Mutational analysis of a nanobody designed against a Chloroflexota thioesterase

The target was a thioesterase from Chloroflexota, or possibly one domain of it: MREFRYQHEIEVRYGDLDPQGHVNNAKFFTYVEQARISYVIDLGLWEGKSFFDIGFILAEARLTFDSPIHFGQKPQVNVRVSRMGNKSLTMEYLLLDAESGEKFASGESVLVTYDYRSQTAIPIPESWRKVIEEFEGITEEK

The starting nanobody, numbered sequentially along its chain, was: QVQLVESGGGLVQPGRSLRLSCAASGYTISSKGMAWYRQAPGKQRELVASINSGGGTYYADSVKGRFTISRDNGKNTVYLQMNSLKPEDTAVYYCNVYSNNYWGQGTQVTVSS

Backbone model:
Amino acid sequence: MREFRYQHEIEVRYGDLDPQGHVNNAKFFTYVEQARISYVIDLGLWEGKSFFDIGFILAEARLTFDSPIHFGQKPQVNVRVSRMGNKSLTMEYLLLDAESGEKFASGESVLVTYDYRSQTAIPIPESWRKVIEEFEGITEEK
Amino acid sequence: QVQLVESGGGLVQPGRSLRLSCAASGYTISSKGMAWYRQAPGKQRELVASINSGGGTYYADSVKGRFTISRDNGKNTVYLQMNSLKPEDTAVYYCNVYSNNYWGQGTQVTVSS
């Protein structure tokens, strides 16, 4: 299995905490979402200028929580694309403490390429597929 | 039109250092990830190092601790500092945006005695 090649650092906000002083588990999904958007923007798949562009719709998301995140820690979301289908792809996530390497959580999501103008799922654009494949080192069948 | 120009390659002895530069024109690198790849004769092109728009970096295991990627957005340039060079680092080095749409001719790095 290939190592993660993309990482996004998260600033834990005081408002992210639950009453026991740990980051609320629902916020882990927000952190993952931010990292996914950062990944997509960095790879040039979306420039952030229009919500009517071709994009991704989240079809499934799953996280396993291994340890709590405390205020003052520096979570790092590692992101990779592990599988590409015709109209969908799977991203995998690993949330680590940037300083200690402590594992906070892991999981995956399934994303569907979507044309917001036509409101329909579409095949992954060939240019997007090539960019992701080169970055991730994937040599899979079309 | 977009151009990426690699420079700084050469012939060096093992253990020496080189600094590669990648100057971009017709394209602003501050909003995108940038990467260095290399291709040795008879091998597939491989990712060596990358830097995302937020400053996060990745290094292949074969170069970790020896190579450093950096970016000067004001000069629209990405650098690869290569220390403790080994013969297996011999390759043509290419810089690229993550998008893979723009490949230059690369710069040759040869490490031999």
């Amino acid at each position: 299995m290939r190592e993660f090649r993309y990482q996004h650092e998260i600033e834990v906000r005081y408002g992210d905490l639950d009453p026991q002083g740990h980051v609320n588990n629902a916020k882990f999904f927000t952190y993952v979402e931010q990292a996914r958007i950062s990944y997509v923007i960095d790879l040039g798949l979306w420039e952030g200028k229009s919500f009517f562009d071709i994009g991704f719709i989240l079809a499934e998301a799953r996280l396993t929580f291994d340890s709590p995140i405390h205020f003052g820690q520096k979570p790092q979301v590692n992101v990779r694309v592990s599988r590409m289908g015709n109209k969908s792809l799977t991203m995998e996530y690993l949330l680590l403490d940037a300083e200690s390497g402590e594992k906070f959580a892991s999981g995956e999501s399934v994303l569907v390429t979507y044309d917001y103008r036509s409101q329909t799922a579409i095949p992954i654009p060939e240019s997007w597929r090539k960019v992701i494949e080169e970055f991730e080192g994937i040599t899979e069948e079309k | 039109q977009v151009q990426l120009v690699e420079s700084g390659g050469g012939l060096v002895q093992p253990g020496r250092s080189l600094r590669l530069s990648c100057a971009a024109s017709g394209y602003t690198i501050s909003s995108k990830g940038m990467a260095w790849y290399r291709q040795a004769p008879g091998k597939q092109r491989e990712l060596v190092a990358s830097i995302n728009s937020g400053g996060g970096t990745y290094y292949a295991d074969s170069v970790k601790g020896r190579f450093t990627i950096s970016r000067d957005n004001g000069k629209n340039t990405v650098y690869l500092q290569m220390n403790s060079l080994k013969p297996e680092d011999t390759a043509v080095y290419y810089c690229n945006v993550y998008s893979n749409n723009y490949w230059g001719q690369g710069t040759q790095v040869t490490v031999s005695s």

All structures and binding outcomes were computational predictions, and none was measured.

1. With leucine in place of the binder's Gly33 (CDR1), histidine in place of Gly56 and tryptophan in place of Tyr58 (both CDR2), the predicted binding verdict was favorable. Leu33 kept the backbone hydrogen bond to target Asp42 and added packing against it, Tyr6 and Phe135, plausibly filling space that glycine had left empty. His56 rested against target Gln7, while Trp58 preserved tyrosine's contacts with target Glu3 and Arg5. This design became the baseline.

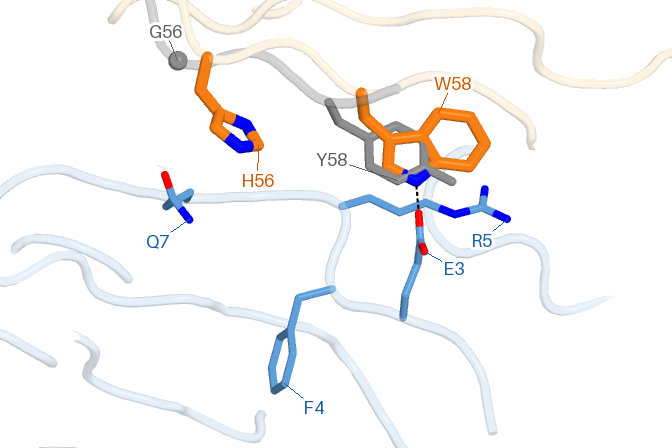
Tryptophan in place of Tyr58 and histidine in place of Gly56, with old side chains gray, new ones orange and target Glu3, Phe4, Arg5 and Gln7 blue. Each close-up shows one of several predicted models, with close polar atoms joined by dashes; the description keeps to bonds found in a majority of the models.

2. Relative to the baseline, alanine in place of Ser31, tryptophan in place of Leu33, glycine in place of Ser50 and glutamate in place of Asn101 (CDR3) made the predicted interaction much weaker. No reliable binding pose emerged. Only Leu33 had been closely engaged, so tryptophan may have been too bulky for its site beside target Tyr6 and Phe135.

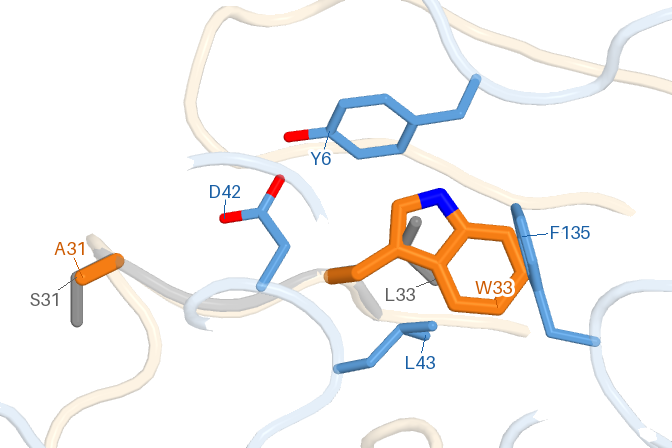
Trp33 and Ala31, overlaid on the baseline pose, with target Tyr6, Asp42, Leu43 and Phe135.

3. Carrying glycine in place of Ser31, lysine in place of Leu33, phenylalanine in place of Asn52 and serine in place of Asn101, the binder was expected to attach far less firmly. Its placement was uncertain. Lysine brought charge to a largely hydrophobic contact, and phenylalanine could not reproduce Asn52's hydrogen bond to the backbone of target Gln7. Either could have contributed.

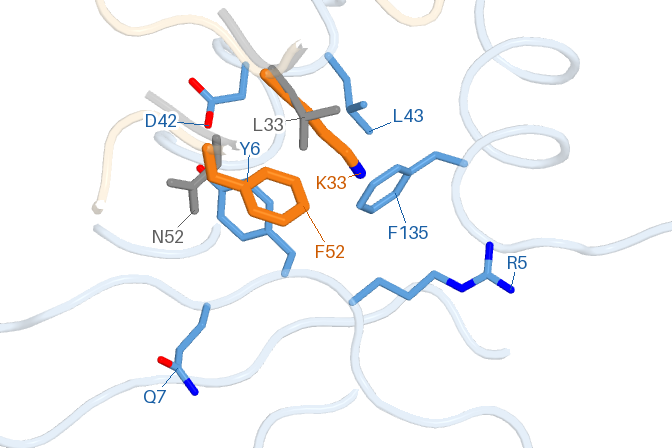
Lys33 and Phe52, overlaid on the baseline pose, with target Tyr6, Gln7, Asp42 and Phe135.

4. The verdict on valine in place of Ser31, aspartate in place of Asn52, proline in place of Ser53 and threonine in place of Ser99 was sharply reduced predicted binding. Asp52 lost the packing on target Tyr6 and the bond to Gln7, and Pro53 lost serine's hydrogen bonds to target Asp42. Both replacements removed hydrogen-bond donors, which Thr99's new contact with target Glu47 apparently could not offset.

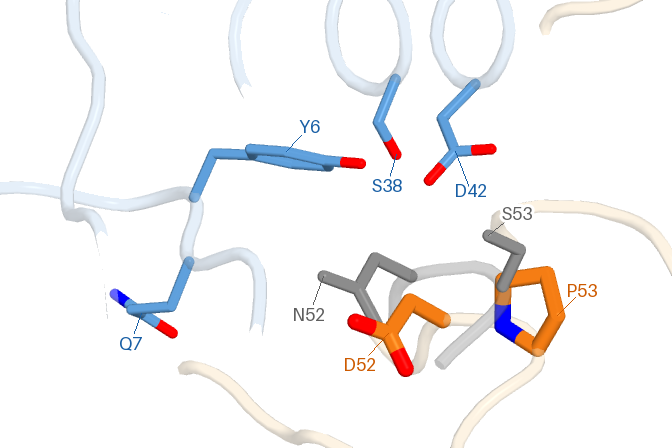
Asp52 and Pro53 with target Tyr6, Gln7, Ser38 and Asp42.

5. Under glycine in place of Ser31, Leu33 and His56, with serine in place of Lys32, the modelled interface became weaker. Gly33 only grazed target Asp42, Gly56 left target Gln7, and Ser32 gave up a salt bridge to target Glu47. The smaller residues probably surrendered too much contact, although Trp58 gained a hydrogen bond to the backbone of target Phe4.

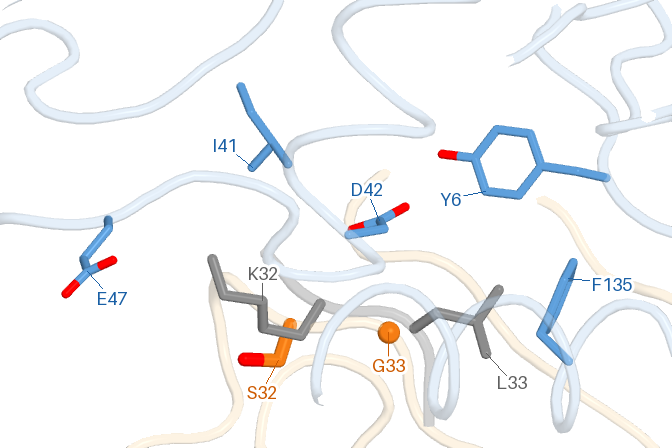
Gly33 and Ser32 with target Tyr6, Asp42, Glu47 and Phe135.

6. For tyrosine in place of both Ser31 and Lys32, valine in place of Tyr98 and alanine in place of Ser99, the computed verdict was favorable. In CDR3, Val98 retained contact with target Leu43 but not Val131 or Phe135, while Ala99 packed against Leu43 where serine had merely brushed it. The new tyrosines scarcely reached the target, and the salt bridge to its Glu47 disappeared. Small nonpolar residues may have suited Leu43, but the contacts did not fully explain the gain. The design became the baseline.

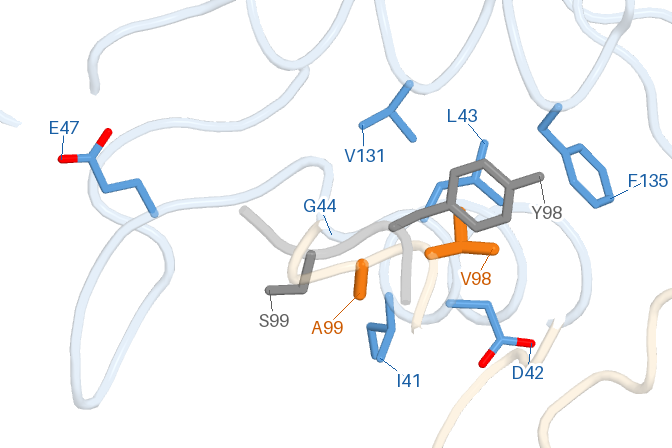
Val98 and Ala99 with target Leu43, Glu47, Val131 and Phe135.

7. Compared with this baseline, aspartate in place of Tyr31, glutamate in place of Ser50, lysine in place of Tyr59 and threonine in place of Ala99 greatly weakened the predicted interaction. The binder could not be placed with confidence. Asp31 may have been repelled by nearby target Asp42, or the branched Thr99 may have fitted poorly against target Leu43.

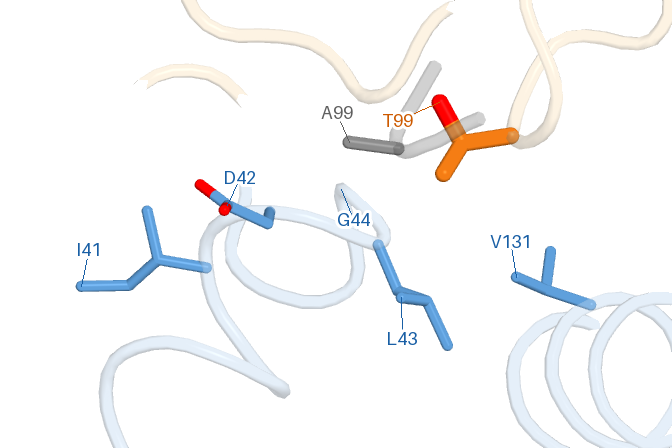
Thr99 in place of alanine, with target Asp42, Leu43 and Val131.

8. With valine in place of Ile29, histidine in place of Gly54, glutamine in place of His56 and glutamate in place of Thr57, the binder was expected to attach more firmly. Where glycine had made no lasting contact, His54 packed against target His8 and hydrogen-bonded to target Ser38, as a polar aromatic ring can. This was the likeliest source of the gain, since Gln56 loosened the contact with target Gln7, Glu57 only skimmed that residue, and Val29 remained unengaged. All were carried into the new baseline.

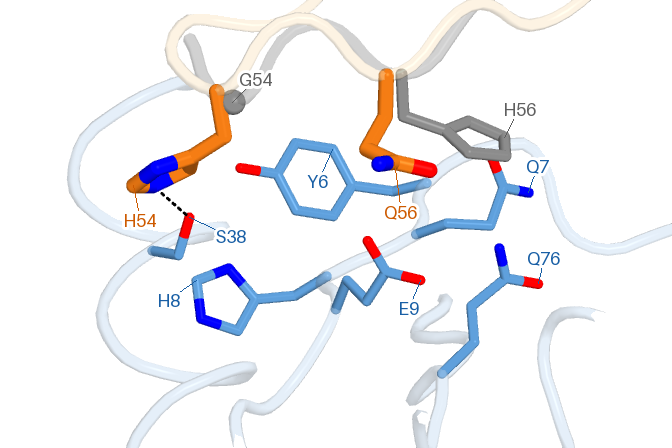
Gln56 and His54 with target Gln7, His8, Glu9, Ser38 and Gln76.

9. The verdict on leucine in place of Asn52, isoleucine in place of Tyr59, glutamine in place of Val98 and arginine in place of Ala99 was a large fall in predicted binding. No dependable pose was found. Val98 had lain against target Leu43 and Phe135, and Ala99 against Leu43, a greasy surface probably ill suited to long polar side chains. Leu52 also lacked asparagine's hydrogen-bonding amide.

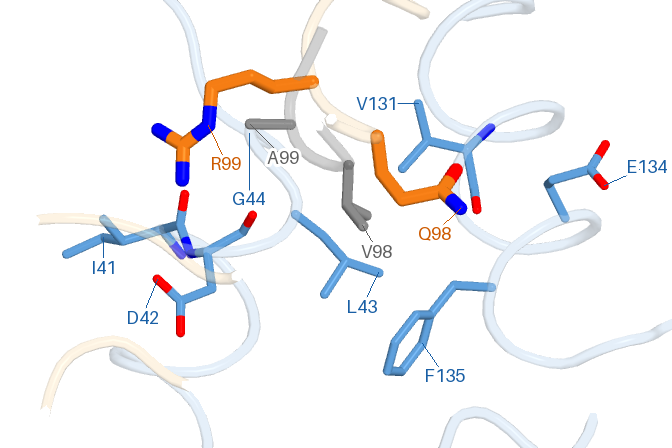
Arg99 and Gln98, overlaid on the baseline pose, with target Leu43, Val131, Glu134 and Phe135.

10. Under leucine in place of both Asn52 and Trp58, with histidine in place of Ser53, the modelled interface became far weaker. The binding geometry was unresolved. The original CDR2 residues had hydrogen-bonded to target Gln7 (Asn52), Asp42 (Ser53), and Glu3 and Phe4 (Trp58). Leucine side chains form no such bonds, so much of this network was presumably lost.

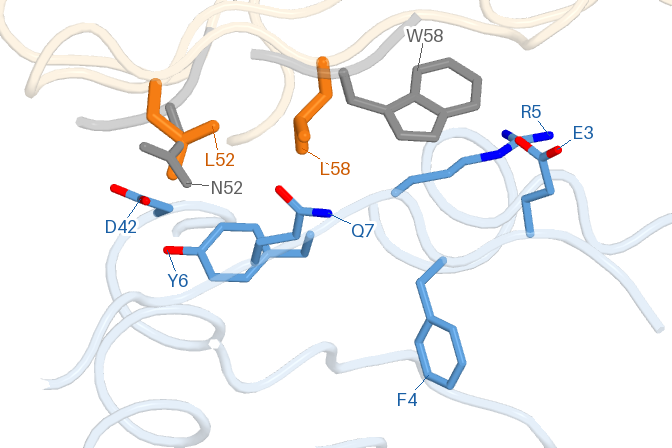
Leu58 and Leu52 with target Glu3, Phe4, Arg5, Tyr6 and Gln7.

11. For glycine in place of both Leu33 and Gln56, arginine in place of His54 and tyrosine in place of Trp58, the computed verdict was strongly unfavorable. No convincing complex was obtained. Glycine 33 and tyrosine 58 had both been accommodated in the starting design, but here they removed the leucine's packing and the larger ring just as His54's fit to target His8 and Ser38 was disturbed. The losses may have compounded.

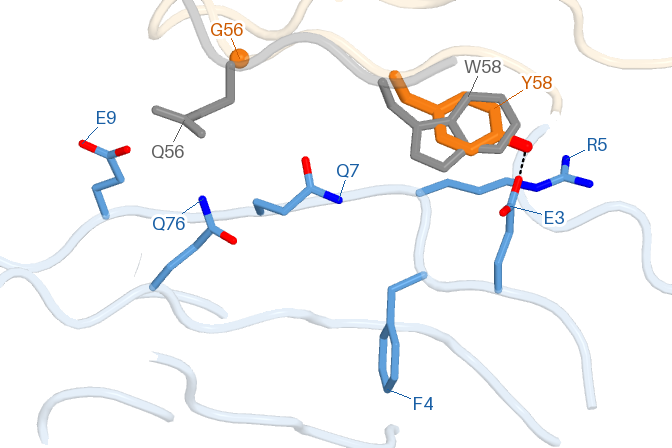
Tyr58 and Gly56 with target Glu3, Phe4, Arg5 and Gln7.

12. Relative to the baseline, glycine in place of Leu33, serine in place of His54 and threonine in place of Gln56 made the predicted interaction much weaker. Gly33 no longer packed on target Tyr6, Asp42 or Phe135, and Ser54, though able to hydrogen-bond, was apparently too short to reach target His8 or Ser38. Thr56 stayed peripheral, and Trp58 lost its bond to target Glu3.

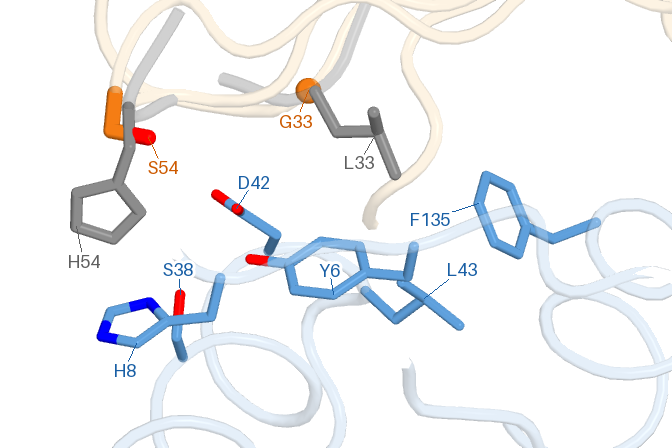
Gly33 and Ser54 with target Tyr6, His8, Ser38, Asp42 and Phe135.

13. Carrying histidine in place of both Tyr32 and Ser53, arginine in place of Leu33 and threonine in place of His54, the binder was expected to hold far less firmly. Arg33 formed a salt bridge with target Asp42 but left Phe135. His53 lost serine's bonds to that aspartate, Thr54 disengaged, and the unchanged Asn52 and Trp58 lost their bonds to target Gln7 and Glu3. The charge pair seemed a poor exchange for the CDR2 network.

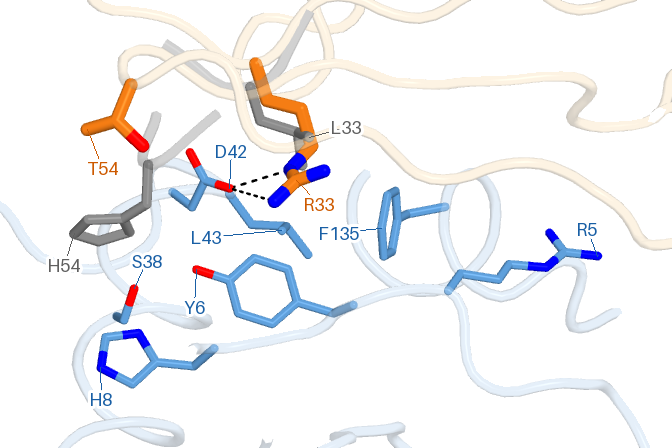
Arg33 and Thr54 with target Tyr6, His8, Ser38, Asp42 and Phe135.

14. The verdict on glycine in place of Asn52, histidine in place of Val98, asparagine in place of Ala99 and valine in place of Asn101 was greatly reduced predicted binding. Gly52 released target Tyr6 and Gln7, and His54 lost its contacts too, suggesting that CDR2 had shifted. His98 kept target Leu43 but not Phe135, Asn99 left Leu43, and Val101 lost asparagine's packing on target Val131. New CDR1 contacts with target Asp42, Leu43 and Gly44 evidently did not compensate.

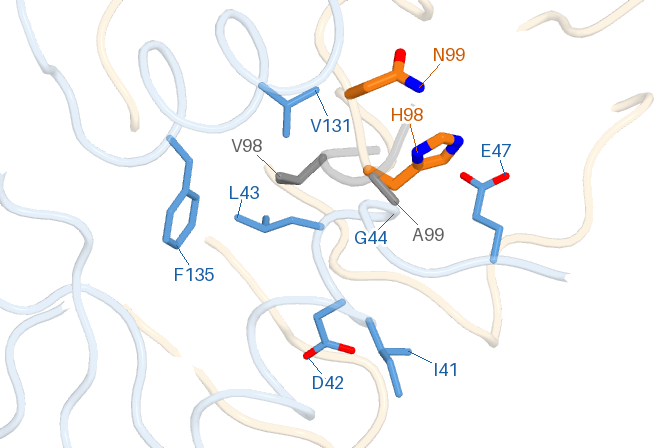
His98 and Asn99 with target Leu43, Val131 and Phe135.

15. Under arginine in place of His54, threonine in place of Gln56, tyrosine in place of Trp58 and isoleucine in place of Val98, the modelled interface became much weaker. Arg54 still lay against target His8 but lost the bond to Ser38, and Tyr58 kept target Glu3 and Arg5 but lost the bond to Phe4. Ile98 matched valine's contacts, yet neighboring Ala99 left target Leu43. These modest changes only partly explained so large a decline.

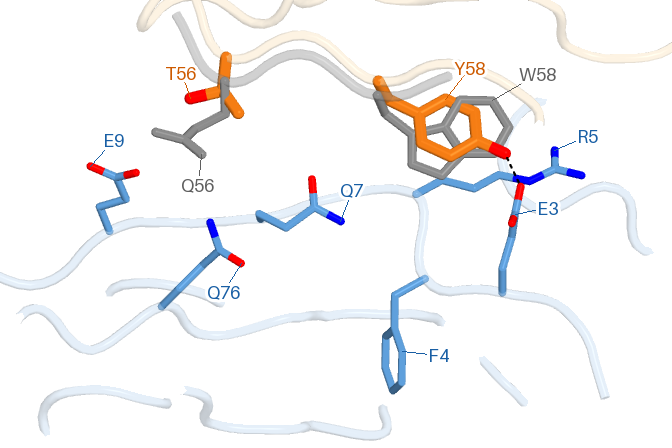
Tyr58 and Thr56 with target Glu3, Phe4, Arg5 and Gln7.

The best design came from step 8 and combined the mutations of steps 1, 6 and 8. It had a confidently modelled interface and was predicted to bind far better than the starting nanobody: QVQLVESGGGLVQPGRSLRLSCAASGYTVSYYLMAWYRQAPGKQRELVASINSHGQEWYADSVKGRFTISRDNGKNTVYLQMNSLKPEDTAVYYCNVVANNYWGQGTQVTVSS

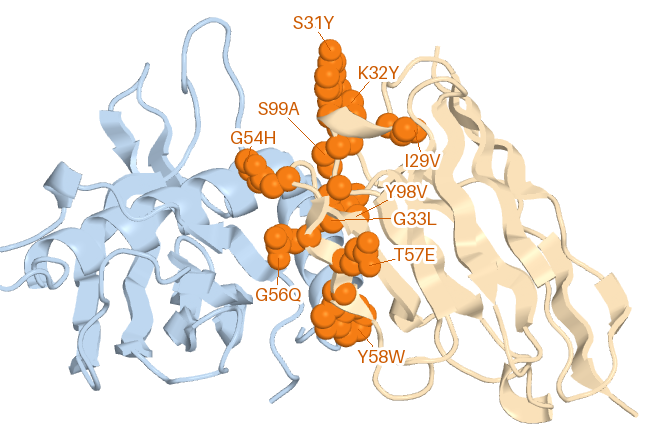
The final complex, with the target pale blue, the binder pale orange and side chains differing from the start as orange spheres.

Because mutations always came in groups, preferences at single positions remained inferences. On the target's hydrophobic surface, the predictions favored a medium aliphatic residue, Leu33, against Tyr6 and Phe135, and the compact nonpolar Val98 and Ala99 against Leu43. In CDR2 they favored precise hydrogen bonding: Asn52 to the backbone of target Gln7, Ser53 to Asp42, His54 to Ser38 while stacked near His8, and Trp58 to Glu3 and Phe4 while packed on Arg5. The binder's Asn101 met target Val131, and its framework residues Tyr37, Arg45 and Trp103 engaged target Glu134. The predictions disfavored designs with glycine, tryptophan or a positive charge at binder position 33, larger polar residues in place of Val98 or Ala99, or any tested replacement of Asn52, Ser53, His54 or Trp58.